Varying a nanobody against a Xanthobacter head-tail adaptor protein

How can a binder grip a surface built mostly of strands, where hydrophobic side chains lie among polar groups that water already satisfies? That is the problem at this site on the head-tail adaptor protein from Xanthobacter. All structures and effects on binding described here are computed, not measured.

Target sequence: MSAIAALRQRLTHQTCVDLADGAGGTSHAFLSVEQMWGAVETVATEFGVSEERPRAAHGVRITVRAPHTIAPGDRLLLGARVFQVEAVTDADGRGRFSRCHCREEQP

Starting nanobody: EVQLLESGGGEVQPGGSLRLSCAASGFTVGDYYMSWYRQAPGKQREWVSIINSASGINYAESVKGRFTISRDNAKNTLYLQMSSLRAEDTAVYYCARFSEEIGGTDTDDDIDYWGQGTLVTVKP

Predicted starting complex, target first:
Amino acid sequence: MSAIAALRQRLTHQTCVDLADGAGGTSHAFLSVEQMWGAVETVATEFGVSEERPRAAHGVRITVRAPHTIAPGDRLLLGARVFQVEAVTDADGRGRFSRCHCREEQP
Amino acid sequence: EVQLLESGGGEVQPGGSLRLSCAASGFTVGDYYMSWYRQAPGKQREWVSIINSASGINYAESVKGRFTISRDNAKNTLYLQMSSLRAEDTAVYYCARFSEEIGGTDTDDDIDYWGQGTLVTVKP
Repeated sequence: MSAIAALRQRLTHQTCVDLADGAGGTSHAFLSVEQMWGAVETVATEFGVSEERPRAAHGVRITVRAPHTIAPGDRLLLGARVFQVEAVTDADGRGRFSRCHCREEQP
Repeated sequence: EVQLLESGGGEVQPGGSLRLSCAASGFTVGDYYMSWYRQAPGKQREWVSIINSASGINYAESVKGRFTISRDNAKNTLYLQMSSLRAEDTAVYYCARFSEEIGGTDTDDDIDYWGQGTLVTVKP
């Protein structure tokens, strides 16, 4: 399925901010900052990497329309499903769509 | 009953300053993560600033260096000092309380109460 043609899943973008905790450390907060339509697909890892790499069922690719503020370290939510954003790339070469390379957090 | 009441909005010229206040009742503002959000006409609400119970502070990149969040626990009031205002800062500004008293490290930081909002208009 073309990811561009199937932006029908409602996502919540959570931004990650760091806050001082008053004791010399930091705490993290994930703030729900916007909702958007997107397409979520599971990405399989091919051949020969199971010894050092995560298993394929953990990778997820999410396509959304630009503009947006999604950055590495943020989260995307689909209902109860939580996706940690690892990278954001140009999906169409023209800046109209972004591809978020994510790992799904376990239940 | 938890209530948040914003005030201090108005019209200003570009480059001007305003101080927004958020009077809280029904809880102690210093015990919670508190934040400011804003919503320009036709846009989704966007995060502006946050302060946690330990006075840790962060800002959206678009306002960093121009806006200052603070609180006065004796008055149970949250503030947003805005300076160097620009036309794109025109919005209704909302005070918000997070649902968790102590923010989680990486989960479930949803807002459970919003104020009514106060309008800031920066003339073009």

Numbering is sequential along each chain, with no antibody scheme. Each design is made from the running best, initially the starting nanobody, and compared with it. Edits carry forward only when their design becomes the running best.

The first design makes N52Y in the binder's CDR2 loop, where asparagine lies against target L19 and hydrogen-bonds to the backbone of target A20. The edit is computed to be unfavorable. No reliable pose emerges; perhaps the ring cannot fit where the small amide bonds.

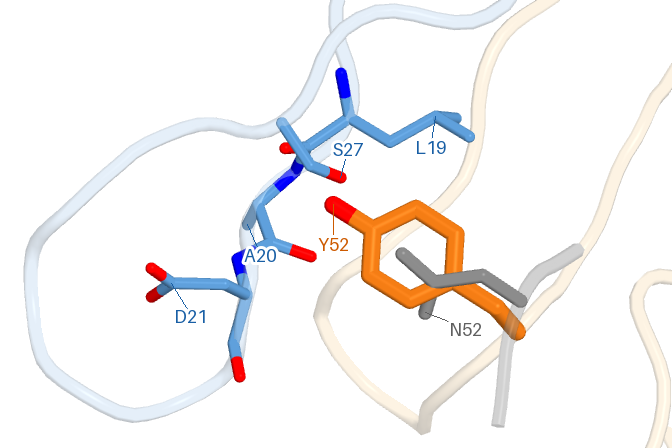
N52Y overlaid on the earlier pose near target L19, A20 and D21, with the old side chain gray, the new one orange and target residues blue. Only one of the repeated predictions is pictured each time, with dashes for its possible hydrogen bonds; some don't hold up in repeat predictions, and the text doesn't count them.

G56Y, also in CDR2, replaces a glycine that grazes target L19 and A20. It is expected to hurt. The binder's placement becomes uncertain, possibly because tyrosine needs too much room.

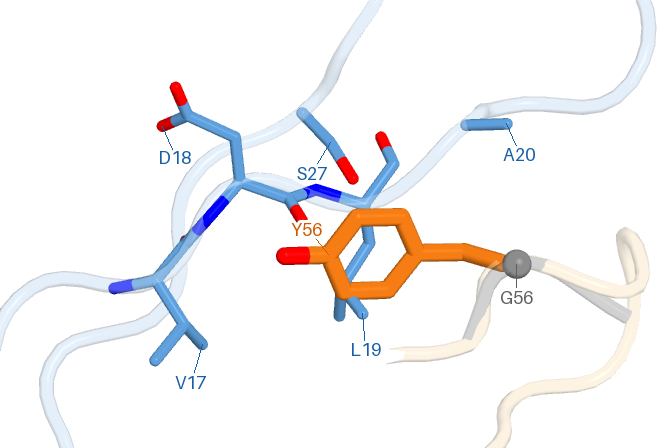
G56Y overlaid on the earlier pose near target L19 and A20.

G104S changes a CDR3 glycine with no lasting target contact. The computed effect is unfavorable. The pose is unresolved, and the contacts offer no explanation.

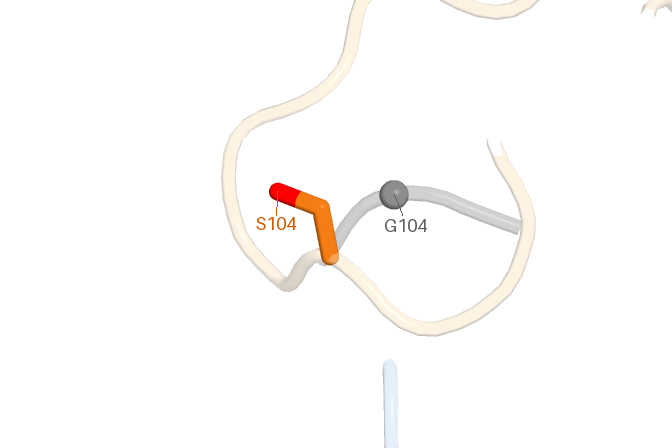
G104S, with no target residue close enough to draw.

G56S puts serine in place of the glycine skimming target L19 and A20. It is computed to be strongly favorable and becomes the running best. Serine rests against both residues and hydrogen-bonds to the A20 backbone, suggesting that a short hydroxyl side chain suits this gap. In the binder's framework, E46 gains contact with target V33, while W47 gains contact with target T15 and a backbone bond to target S32.

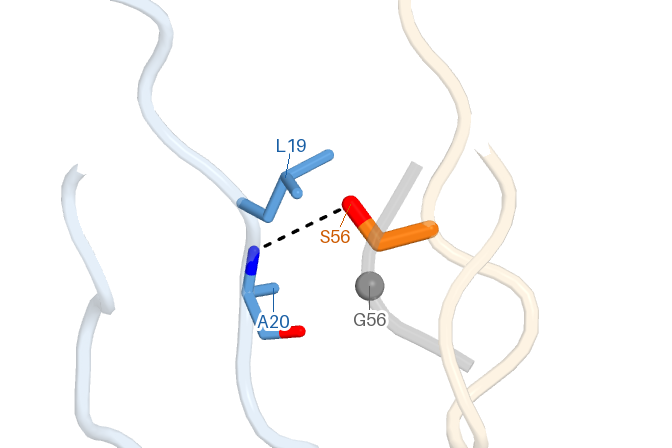
G56S beside target L19 and A20.

E100T removes a CDR3 charge that has no stable partner on the target. This is expected to hurt badly. Threonine finds no partner either, but binder D108 loses its bond to the backbone of target S32, so E100 may support the loop's shape.

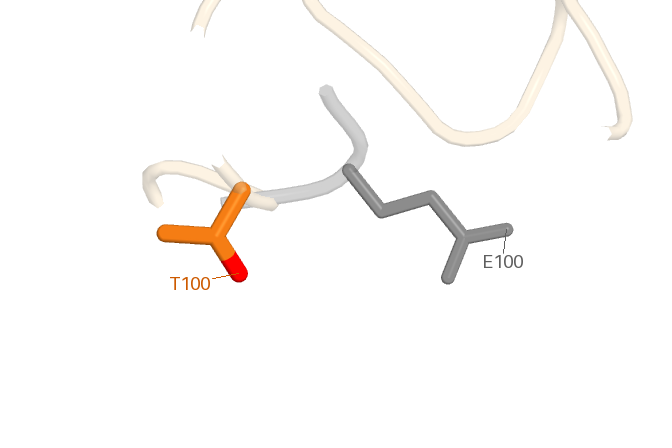
E100T, with no target residue close enough to draw.

The next design combines N52F with G103S and T107M in CDR3. N52 bonds to target A20, G103 has no steady contact, and T107 brushes target F30 and L31. Together the edits are computed to be very unfavorable. The pose shifts, with M107 touching target L19 and L31 and pairing backbones with F30, while F52 and S103 hold nothing. Binder I50 and S56 leave target L19, and binder Y33 loses its bond to target S27. These losses probably outweigh the gains, though no single edit can be blamed.

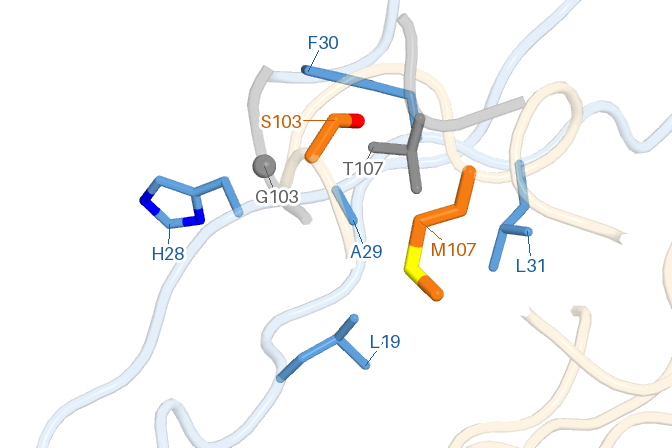
T107M and G103S, with target L19, F30 and L31.

Y33Q in CDR1 comes with S56R and G103Y. Y33 touches target L19 and bonds to S27, S56 holds target L19 and A20, and G103 is free. The combination is expected to hurt. The binder adopts a different pose: Q33 bonds to target E34, R56 forms a salt bridge with target D74 and bonds to the C16 and T69 backbones, and Y103 stays free. The new polar contacts apparently do not repay the loss of the old arrangement.

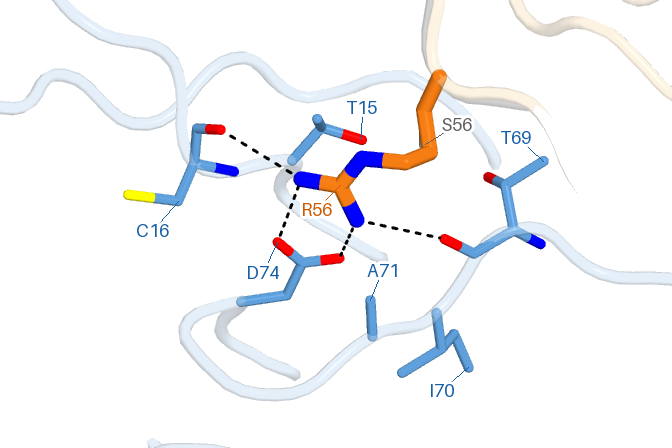
S56R near target C16, T69 and D74, with the old binder overlaid on the new pose.

I50F enlarges a CDR2 side chain lying against target L19 and L31. The computed result is strongly unfavorable. No dependable pose remains, suggesting that this hydrophobic spot cannot accommodate a rigid ring.

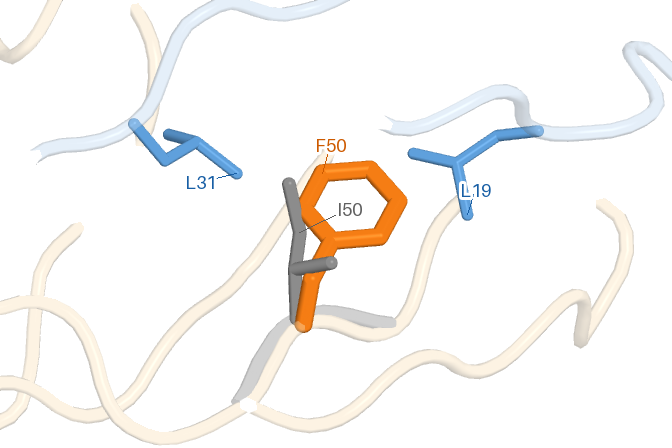
I50F overlaid on the earlier pose near target L19 and L31.

T105Y alters a CDR3 threonine that only just reaches target F30. It is expected to hurt considerably. The pose is uncertain, and crowding by the larger side chain is one possible cause.

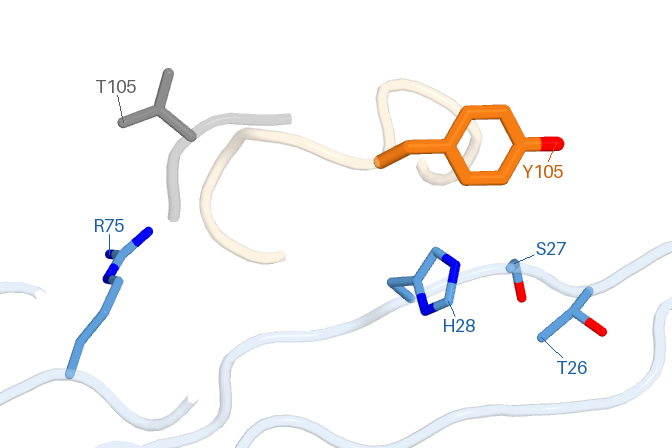
T105Y overlaid on the earlier pose near target S27, H28 and R75.

N52S shortens the side chain that bonds to the backbone of target A20. This is computed to be very unfavorable, and no clear pose results. Serine can donate a hydrogen bond but may lack the reach.

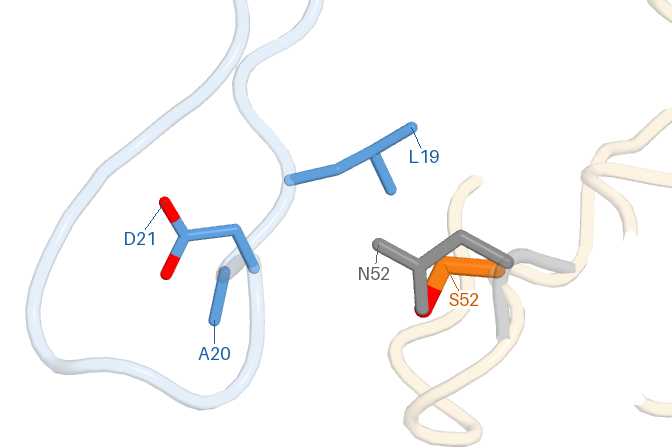
N52S overlaid on the earlier pose near target L19, A20 and D21.

S56T, I57R and T107A arrive together. S56 bonds to target A20, neighboring I57 grazes target L19, and T107 brushes target F30 and L31. The set is expected to hurt greatly. With three edits and no trustworthy pose, the cause cannot be assigned.

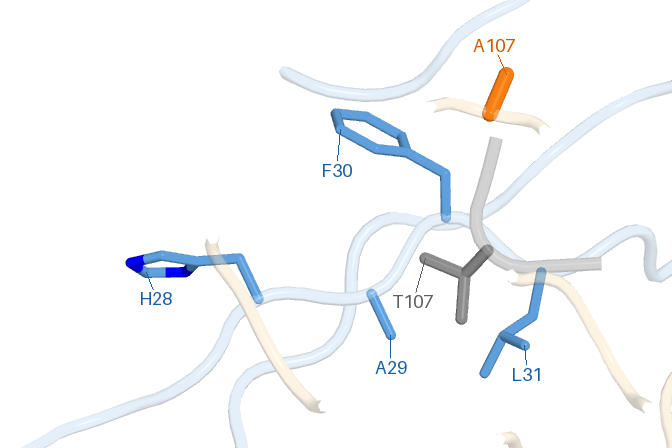
T107A overlaid on the earlier pose near target F30 and L31.

Another design joins N52R, N58R and F98I. N52 bonds to target A20, N58 in CDR2 touches target V17 and bonds to the D18 backbone, and F98 in CDR3 rests on target L31. The result is computed to be highly unfavorable. The binder has no settled placement, plausibly because several contacts are disturbed at once.

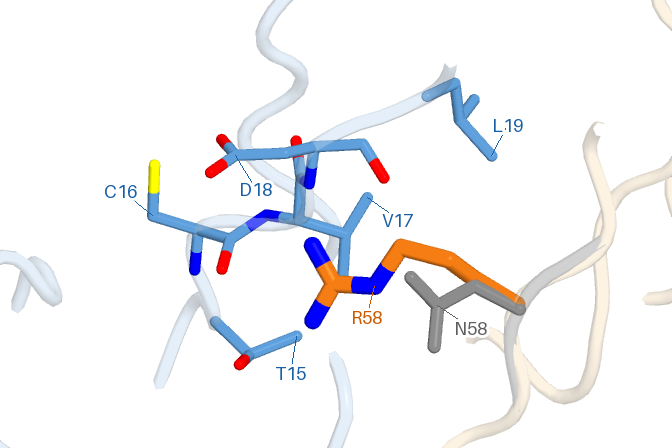
N58R overlaid on the earlier pose near target V17 and D18.

T107M alone replaces the threonine lightly touching target F30 and L31. It is expected to hurt substantially. M107 pairs backbones with F30, but binder Y33 again loses its bond to target S27, hinting that accommodating methionine disturbs the nearby interface.

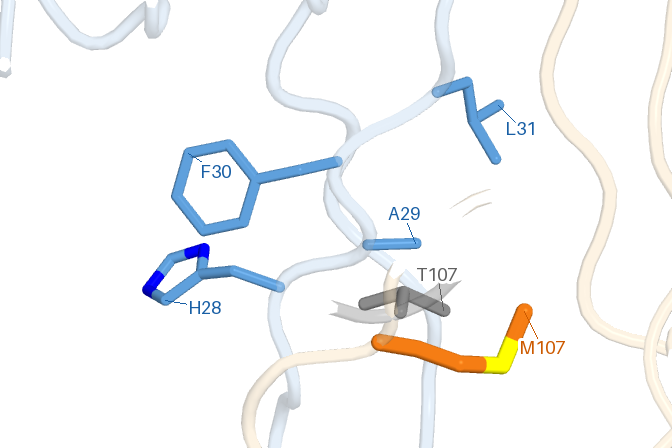
T107M beside target H28, A29, F30 and L31.

T105S removes a methyl group from the residue grazing target F30. Predicted binding is essentially unchanged, so the running best stays. Serine skims target H28 and F30, and the methyl seems to contribute little.

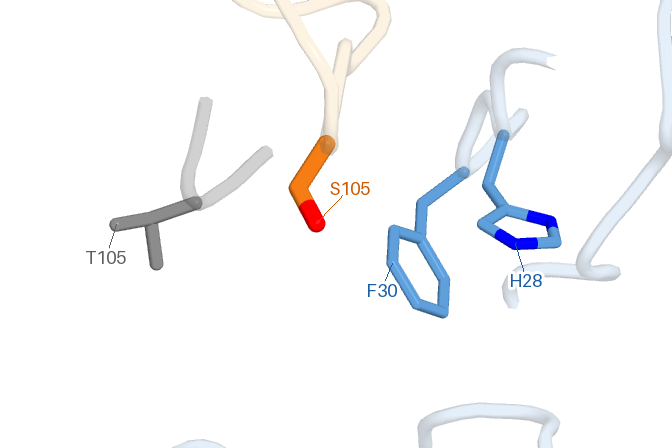
T105S near target H28 and F30, with the old binder overlaid on the new pose.

D106I, T107F and D108N rewrite a stretch of CDR3. D106 brushes target F30 and R75, T107 brushes target F30 and L31, and D108 touches target L31 and bonds to the side chain and backbone of S32. This design is computed to be favorable and becomes the running best. I106 lies against target A29 and pairs backbones with H28 and F30, while F107 rests on target F30 and R75. N108 bonds to the backbones of target F30 and S32, and binder G104 gains a backbone bond to target H28. The loop appears to line up like an added strand, though this design cannot separate the three contributions.

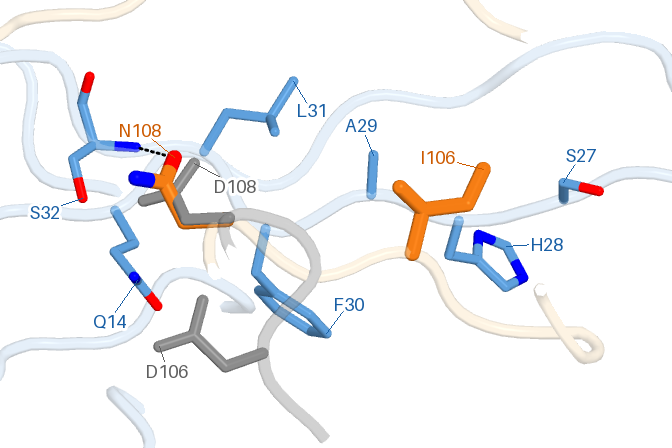
D108N and D106I beside target H28, A29, F30 and S32.

N52L swaps the amide bonded to target A20 for a hydrocarbon of similar size. The computed effect is strongly unfavorable. Leucine touches target L19 but cannot make that bond, and binder Y33 loses its bond to target S27. Size alone seems insufficient here.

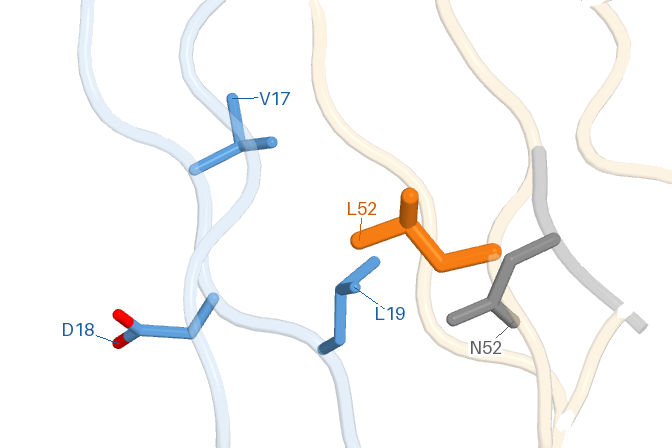
N52L near target V17, D18 and L19, with the old binder overlaid on the new pose.

G104Y replaces the glycine now pairing backbones with target H28. It is expected neither to help nor to hurt, and is not kept. Tyrosine loses that bond and only grazes target S27 and H28, so the bond appears dispensable.

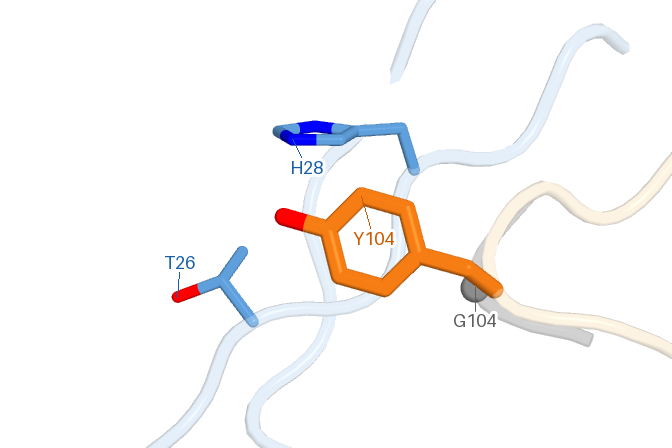
G104Y beside target T26 and H28.

N58S trims the residue that touches target V17 and bonds to the D18 backbone. The edit is computed to be roughly neutral, leaving the running best in place. Serine keeps only the V17 contact, suggesting that this hydrogen bond adds little.

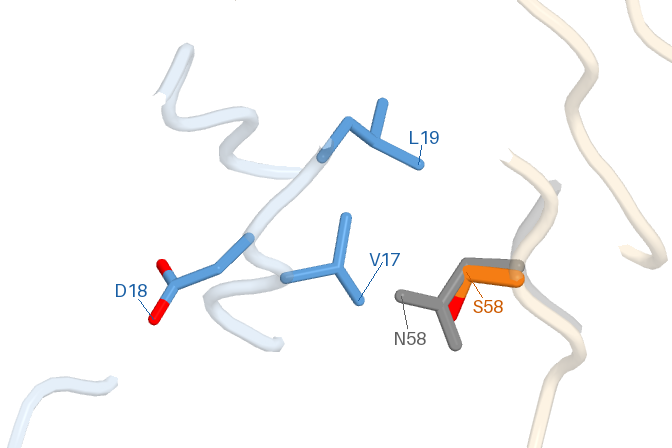
N58S beside target V17, D18 and L19.

N108D returns aspartate to a position where asparagine bonds to the backbones of target F30 and S32. It is expected to help and becomes the running best. D108 gives up the F30 bond but keeps the one to the S32 backbone, adds bonds to the side chains of target Q14 and S32, and lies against L31 and S32. A carboxylate probably suits this cluster of hydrogen-bond donors better. The earlier triple edit therefore likely owes its gain to D106I, T107F or both.

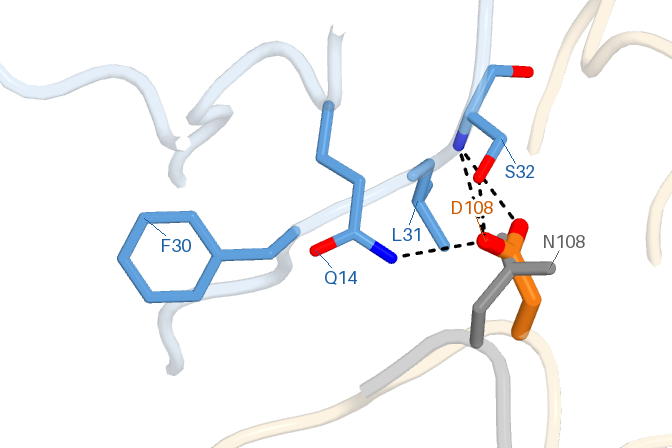
N108D beside target Q14, F30, L31 and S32.

The best design overall carries G56S, D106I and T107F. Its modelled interface is confident, and it is computed to be far more favorable than the start.

Final sequence: EVQLLESGGGEVQPGGSLRLSCAASGFTVGDYYMSWYRQAPGKQREWVSIINSASSINYAESVKGRFTISRDNAKNTLYLQMSSLRAEDTAVYYCARFSEEIGGTIFDDDIDYWGQGTLVTVKP

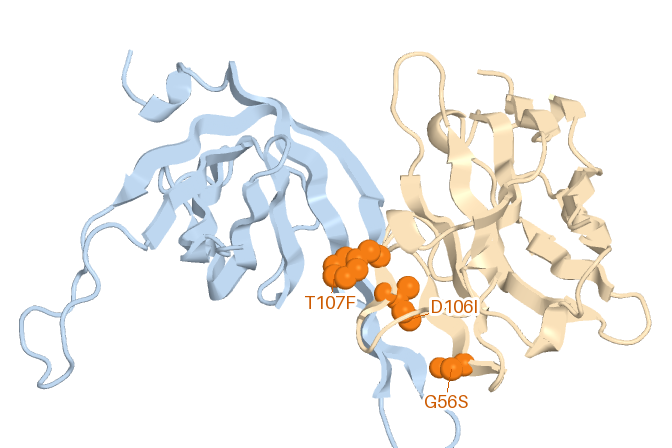
The whole final complex, with the target pale blue, the binder pale orange and side chains that differ from the start as orange spheres.

The predictions favor a binder that covers the target's V17, L19, F30 and L31 while hydrogen-bonding to the backbone around them. Binder Y33, W47, I50, F98 and F107 supply most of the hydrophobic cover. In CDR2, the preferred side chains are small and polar, with asparagine at 52 and serine at 56 both bonding to target A20. In CDR3, the predictions favor the hydrophobic pair I106 and F107 along target H28 to F30, aspartate at 108 facing target Q14 and S32, and keeping E100 despite its lack of direct contact.

They disfavor replacing binder N52, placing aromatic rings at 50, 56 or 105, and putting methionine at 107. Serine is tolerated at 58 and 105, while tolerance at 104 may depend on the surrounding loop. New contacts that come at the expense of the bonds to target A20 or S27 are predicted to be a poor trade.